Researcher: The binder covers a mostly helical patch of Schizosaccharomyces pombe profilin, formed by helices from both ends of the target's chain and a short loop.

The target is: MSWQAYVDTSLLGTGKIDRAAIVSRAGDSVWAASAGFNLSPQEIQGLAAGFQDPPSMFGTGIILAGQKYITIRAEGRSIYGKLQKEGIICVATKLCILVSHYPETTLPGEAAKITEALADYLVGVGY

The starting minibinder, with 85 residues, is: SQEEEFIAEVMRLQRKAVNAKTKKQEKKVEKDIEKLIKKMMKAYKGNPEAQKKLKEALKKVKEGKESSLFILFPLFHLIMKIAAQ

The two are predicted to dock like this:
């Protein structure tokens, strides 16, 4: 079983998330990513640092794949951002961070529900 | 293959679950998940680990306390694990 299968089936396969990635909790590697969703080393490091101090993300925003999202939630394991009608859902588990981008046609709550459910599953199996 | 058919059904049910807006639609998804689990139990009768996981999933969907996605993700994982053997 591969991390790419979770991106492709569990996130993209819902039809509500159009770009996704799974990165290490330390922010030092990308375990899987959808085509064209290119997360730089600086971006994933910054995201991982945000989970160490979530309130700071309201001041800096969320920078992923060359885009800056306005932070609308940053607490605990969850950091959510918006850019106009699109958005980003980031959820940390013990060992990784799930990153889901959703288009205008997806409600933020739909994307959050899907991403949080996968995080719950991964935590439950030790990730 | 049979695993491809099961994966296709998991994906179909994931889409139905995320699009369900009424309790009637949610209950329909739950019934379809039960049907899938029972088909998988029959298909994997000679696999005790699979039987244990499928019985747990069946109990959870009948209790209705967990979201359909939380139930479907473990089924996807199980199918992929079996397909890799």
């Amino acid at each position: 079983m591969s991390w790419q299968a979770y991106v492709d089936t569990s996130l993209l396969g819902t039809g509500k998330i159009d770009r996704a990635a799974i990165v290490s909790r330390a922010g030092d590697s990308v375990w899987a990513a959808s085509a064209g969703f290119n997360l730089s080393p600086q971006e994933i490091q910054g995201l991982a640092a945000g989970f160490q101090d979530p309130p700071s993300m309201f001041g800096t925003g969320i920078i992923l794949a060359g885009q800056k999202y306005i932070t609308i939630r940053a607490e605990g394991r969850s950091i959510y951002g918006k850019l106009q009608k699109e958005g980003i859902i980031c959820v940390a588990t013990k060992l990784c961070i799930l990153v889901s981008h959703y288009p205008e046609t997806t409600l933020p709550g739909e994307a959050a529900k899907i991403t949080e459910a996968l995080a719950d599953y991964l935590v439950g199996v030790g990730y | 293959s049979q695993e491809e058919e099961f994966i296709a059904e998991v994906m179909r049910l994931q889409r139905k679950a995320v699009n369900a807006k009424t309790k009637k639609q949610e209950k329909k998804v739950e019934k379809d998940i039960e049907k899938l689990i029972k088909k998988m139990m029959k298909a994997y009768k000679g696999n005790p680990e699979a039987q244990k996981k499928l019985k747990e999933a069946l109990k959870k969907v009948k209790e209705g306390k967990e979201s359909s996605l939380f139930i479907l993700f473990p089924l996807f994982h199980l199918i992929m694990k079996i397909a890799a053997q």

How do they meet?

Modeller: All structures and outcomes here are computed predictions, not measurements. Binder helix 1 lies along target T9, G13, T14 and K16 and reaches I114. Helix 4 covers both target helices, with its F73 nestled among target S10, A117, L118 and Y121.

Researcher: What do F70K, P74A and F76L do together?

Modeller: Predicted binding is about unchanged, so the starting design stays. In helix 4, K70 keeps the contact with target D120 and adds Y121, which A74 meets as the proline does. L76 leaves target A5 and T9 for M1. Binder H77 switches its hydrogen bond from target Y6 to Y121, while helix 1 loses contacts at R15 and N19.

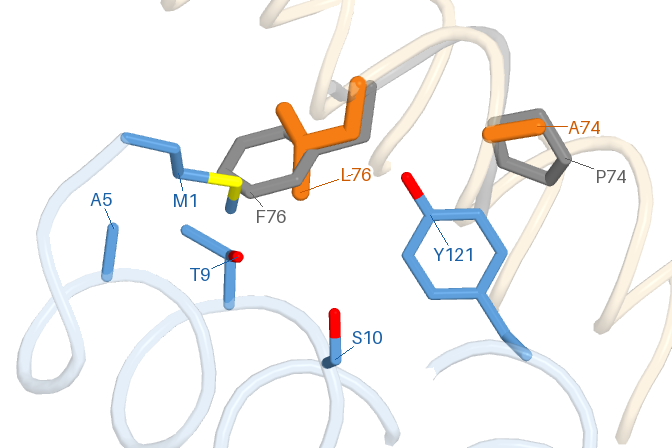
F76L and P74A near target M1, A5, T9 and Y121, with old side chains gray, new ones orange and target residues blue. Only one of the repeated predictions is pictured each time, with dashes for its possible hydrogen bonds; only those that persist from model to model count as bonds in the text.

Researcher: And R15L with L69F?

Modeller: That candidate scores far below the start and is dropped. R15, in helix 1, hydrogen-bonds to the backbone of target G13, and L69, in helix 4, rests against target I114 and A117. Leucine's side chain cannot make that bond, and phenylalanine may be too bulky, but without a reliable modelled placement these remain guesses.

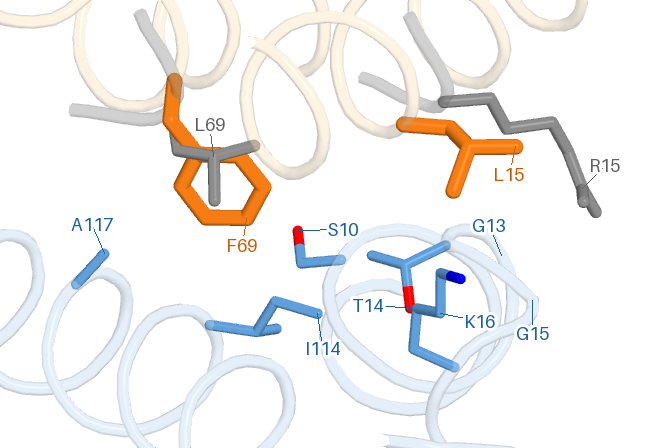
L69F and R15L near target G13, T14, I114 and A117.

Researcher: What about F76L alone?

Modeller: Computed binding stays about level, and the change is not kept. Leucine again trades target A5 and T9 for M1. Binder M80 picks up target A5, perhaps compensating, while binder R15 and H77 lose their hydrogen bonds.

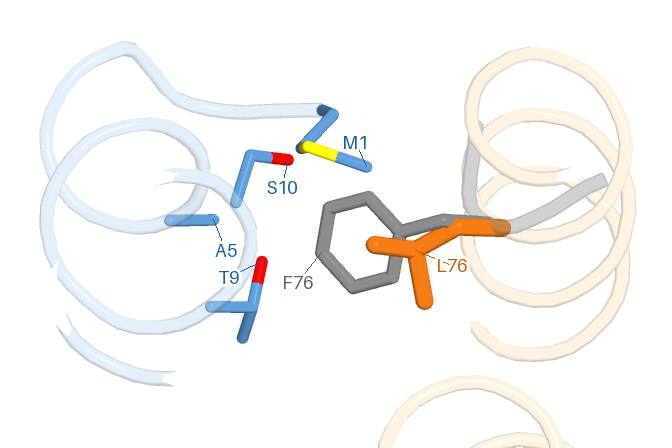
F76L near target M1, A5 and T9.

Researcher: And P74A alone?

Modeller: It is predicted to improve binding greatly, giving the best design so far. Both residues lie against target Y121, so contacts do not explain the gain. Proline lacks the backbone hydrogen that helices use for bonding, so alanine plausibly steadies helix 4. Adding F70K and F76L apparently cancels that benefit.

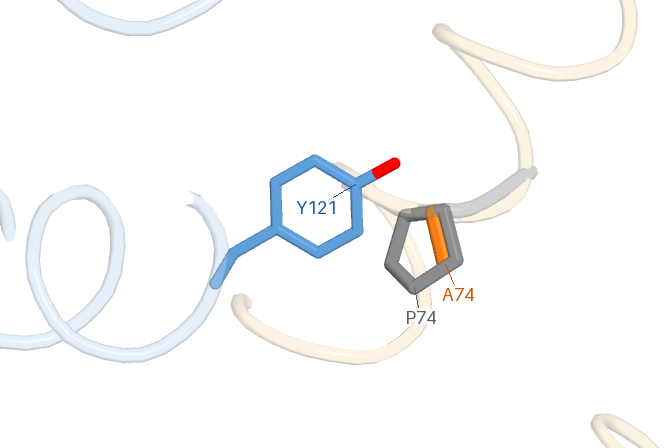
P74A beside target Y121.

Researcher: Building on that, what about A17T, E63G and F70E?

Modeller: The modelled interaction gets weaker, so none is kept. Binder positions 17 and 63, in helices 1 and 3, make no lasting target contact. F70 lies against target D120 and Y121, whereas glutamate brings a negative charge near D120, and binder A74 loses Y121. Repulsion is plausible, though glycine could also loosen helix 3.

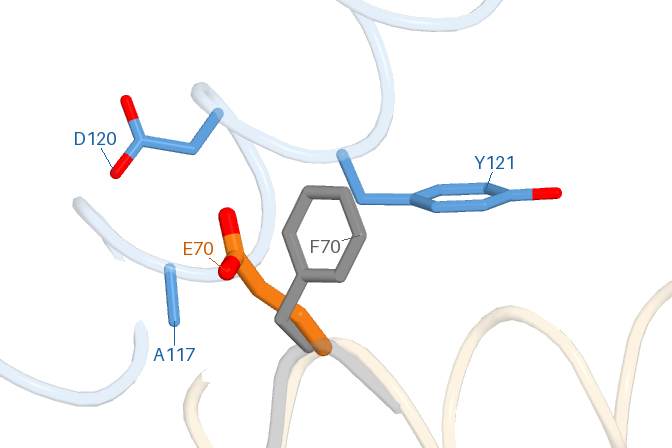
F70E near target A117, D120 and Y121.

Researcher: How does F76L fare with M80Q?

Modeller: The pair is expected to hurt binding and is discarded. L76 gives up target A5 and T9 for M1. Position 80, further along helix 4, goes from grazing A5 to meeting M1 too. Contact with the target's very first residue may be a poor substitute for contact with its helix.

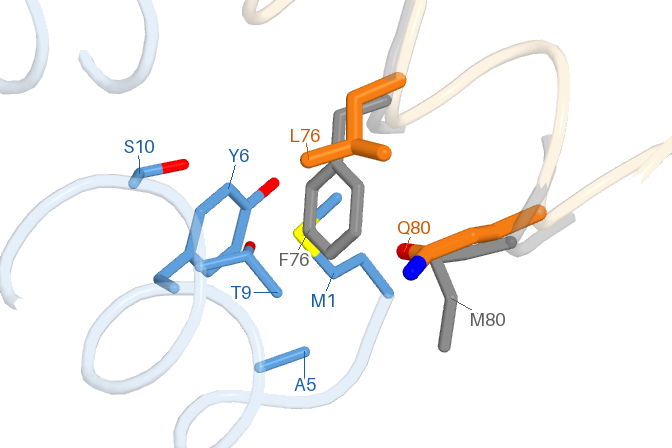
F76L and M80Q near target M1, A5 and T9.

Researcher: And M11I with M80Q?

Modeller: Computed binding goes up slightly, and both are carried forward. In helix 1, I11 sits against target T9 just as methionine does, and Q80 still only grazes target A5. The contacts reveal neither a cause nor which change matters.

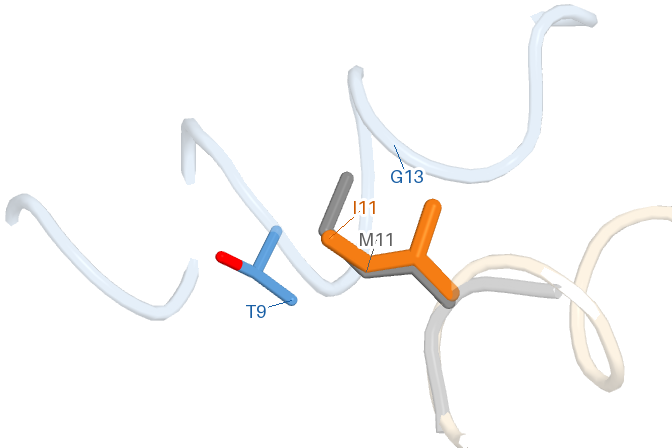
M11I near target T9 and G13.

Researcher: What does M41L do?

Modeller: It makes little predicted difference and is left out. Neither side chain at this helix 2 position holds a target contact, although binder F76 gains one with target Y6.

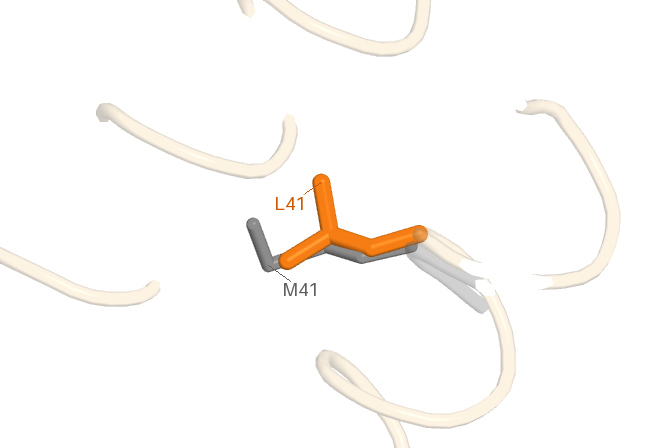
M41L, with no target residue near enough to draw.

Researcher: Suppose M41L comes with F70K and F76L?

Modeller: Computed binding goes down sharply, so the best design so far stands. L41 remains off the interface, K70 keeps target D120 and Y121, and L76 keeps target T9 but swaps A5 for M1. Binder H77 and Q80 also engage M1, while H77 loses target Y121 and binder N19 loses its hydrogen bond to target K16. These indirect losses may be the cost.

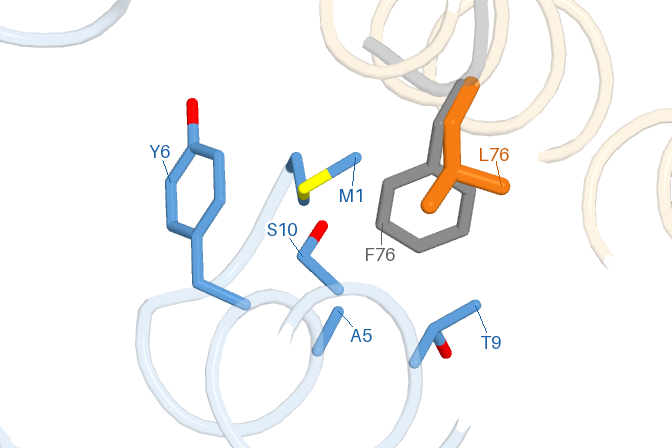
F76L near target M1, A5, Y6 and T9.

Researcher: What about V18E, A74L and F76W?

Modeller: They are predicted to impair binding severely and are rejected. In helix 1, V18 fits among target T14, K16 and I114. Glutamate might bury a charge there, while the larger helix 4 residues might crowd target Y121 and the surface around T9. The new arrangement is too uncertain to tell.

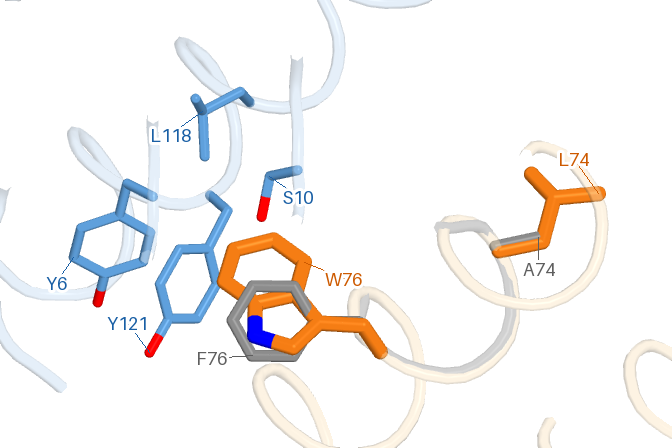
F76W and A74L near target Y6, S10, L118 and Y121, with the old binder laid onto the new pose.

Researcher: And F70I, F76N and Q80L?

Modeller: The modelled interaction gets stronger, making this the best design so far. I70 keeps target Y121 and exchanges charged D120 for A117, arguably a better neighbour for a nonpolar side chain. N76 retains target T9 but not A5, which L80 merely brushes. Binder A74 and H77 ease away from Y121. No single change can take the credit.

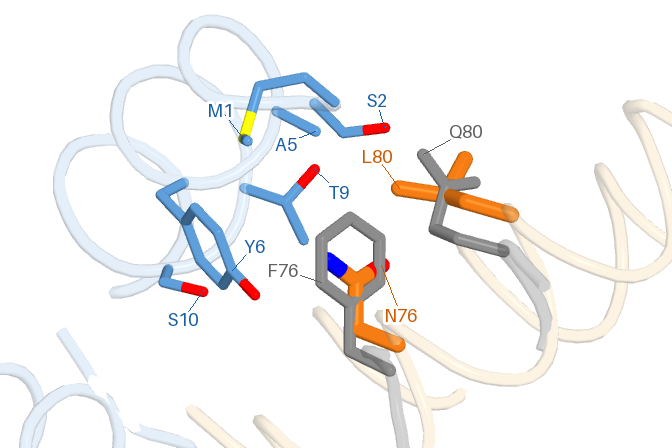
F76N and Q80L near target M1, A5 and T9.

Researcher: What happens with K81T?

Modeller: Predicted binding hardly moves, so K81 stays. This helix 4 lysine has no persistent target contact, and threonine only skims target M1.

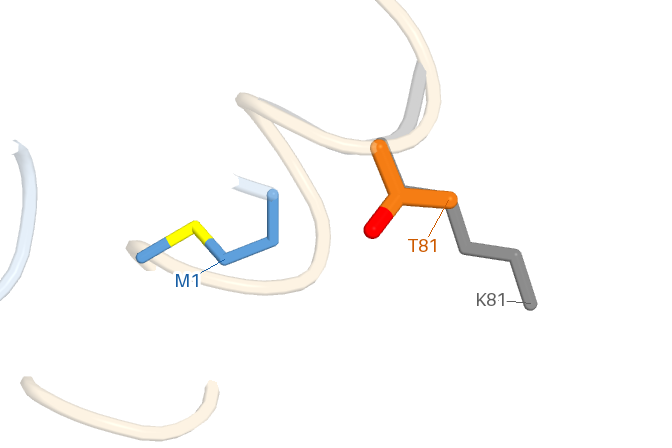
K81T beside target M1.

Researcher: How about Q51V, I70K and L80Q?

Modeller: The candidate scores about level with the best design so far and is not adopted. Position 51, in helix 3, stays off the interface. K70 trades target A117 for D120, whose charge should suit lysine, and Q80 settles against target M1 and A5. Binder H77 gains a hydrogen bond to target Y6, yet the added contacts bring no clear advantage.

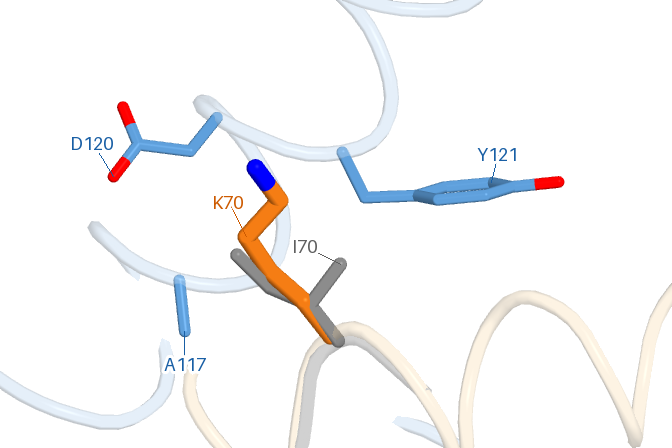
I70K near target A117, D120 and Y121.

Researcher: And R15H, A74N and L80S?

Modeller: These are expected to hurt binding badly, and none is retained. H15 loses arginine's hydrogen bond to target G13 and scarcely reaches T14. N74 meets target Y121 and S80 meets M1, but binder V18 and I70 lose target T14 and A117, respectively. Histidine may be too short, and asparagine is also a poorer helix former than alanine.

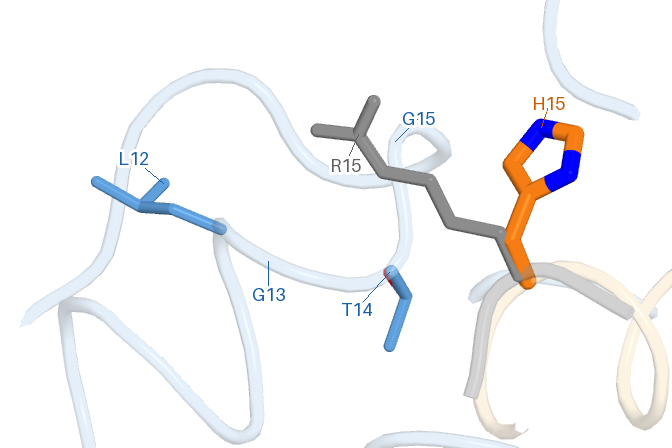
R15H near target L12, G13, T14 and G15.

Researcher: What do H77P and L80Q do?

Modeller: Modelled binding is much the same, so neither is taken up. H77 only brushes target Y6 and Y121, whereas proline lies against both and M1. Q80 stays marginal, binder N76 gains a hydrogen bond to target T9, and binder I70 loses Y121. Closer contact may offset proline's usual cost in a helix.

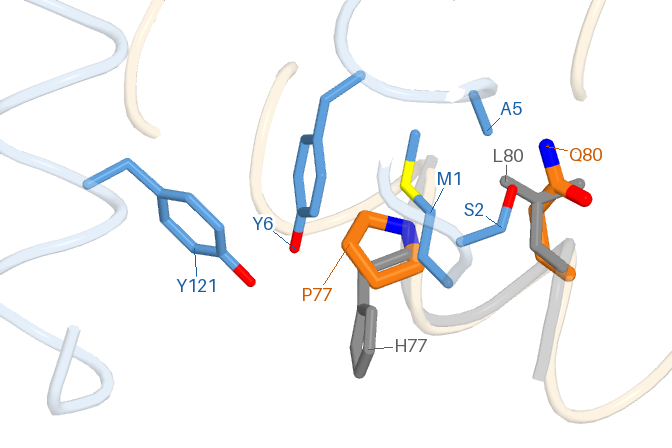
H77P and L80Q near target M1, A5, Y6 and Y121.

Researcher: Which design is best overall?

Modeller: The one carrying M11I, F70I, P74A, F76N and M80L relative to the start. It scores far above the starting design, and its interface is predicted with confidence.

Its sequence is: SQEEEFIAEVIRLQRKAVNAKTKKQEKKVEKDIEKLIKKMMKAYKGNPEAQKKLKEALKKVKEGKESSLIILFALNHLILKIAAQ

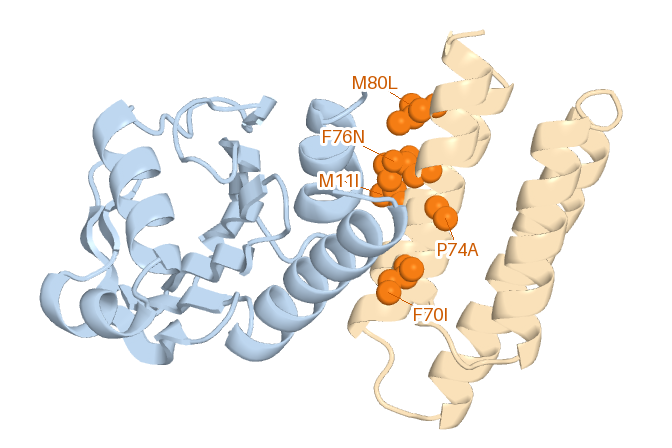
The whole final complex, with the target pale blue, the binder pale orange and side chains that differ from the start as orange spheres.

Researcher: So what does this target want from a binder?

Modeller: The predictions favor a nonpolar face on helix 4, with L69, I70 and aromatic F73 covering target I114, A117, L118 and Y121. On helix 1, they favor nonpolar I11 against target T9 and compact V18 against target T14, K16 and I114. Alongside these, binder Q14 and R15 hydrogen-bond to the target backbone at T9 and G13, and binder N19 to target K16. Support for Q14, N19 and F73 comes from contacts alone.

The clearest single preference is alanine over proline at binder position 74, while position 76 need not be aromatic. The predictions disfavor replacing binder R15, placing acids at 18 or 70, and enlarging 69 or 74, though each warning comes from combined changes. Extra contact with target M1 brings no evident predicted gain.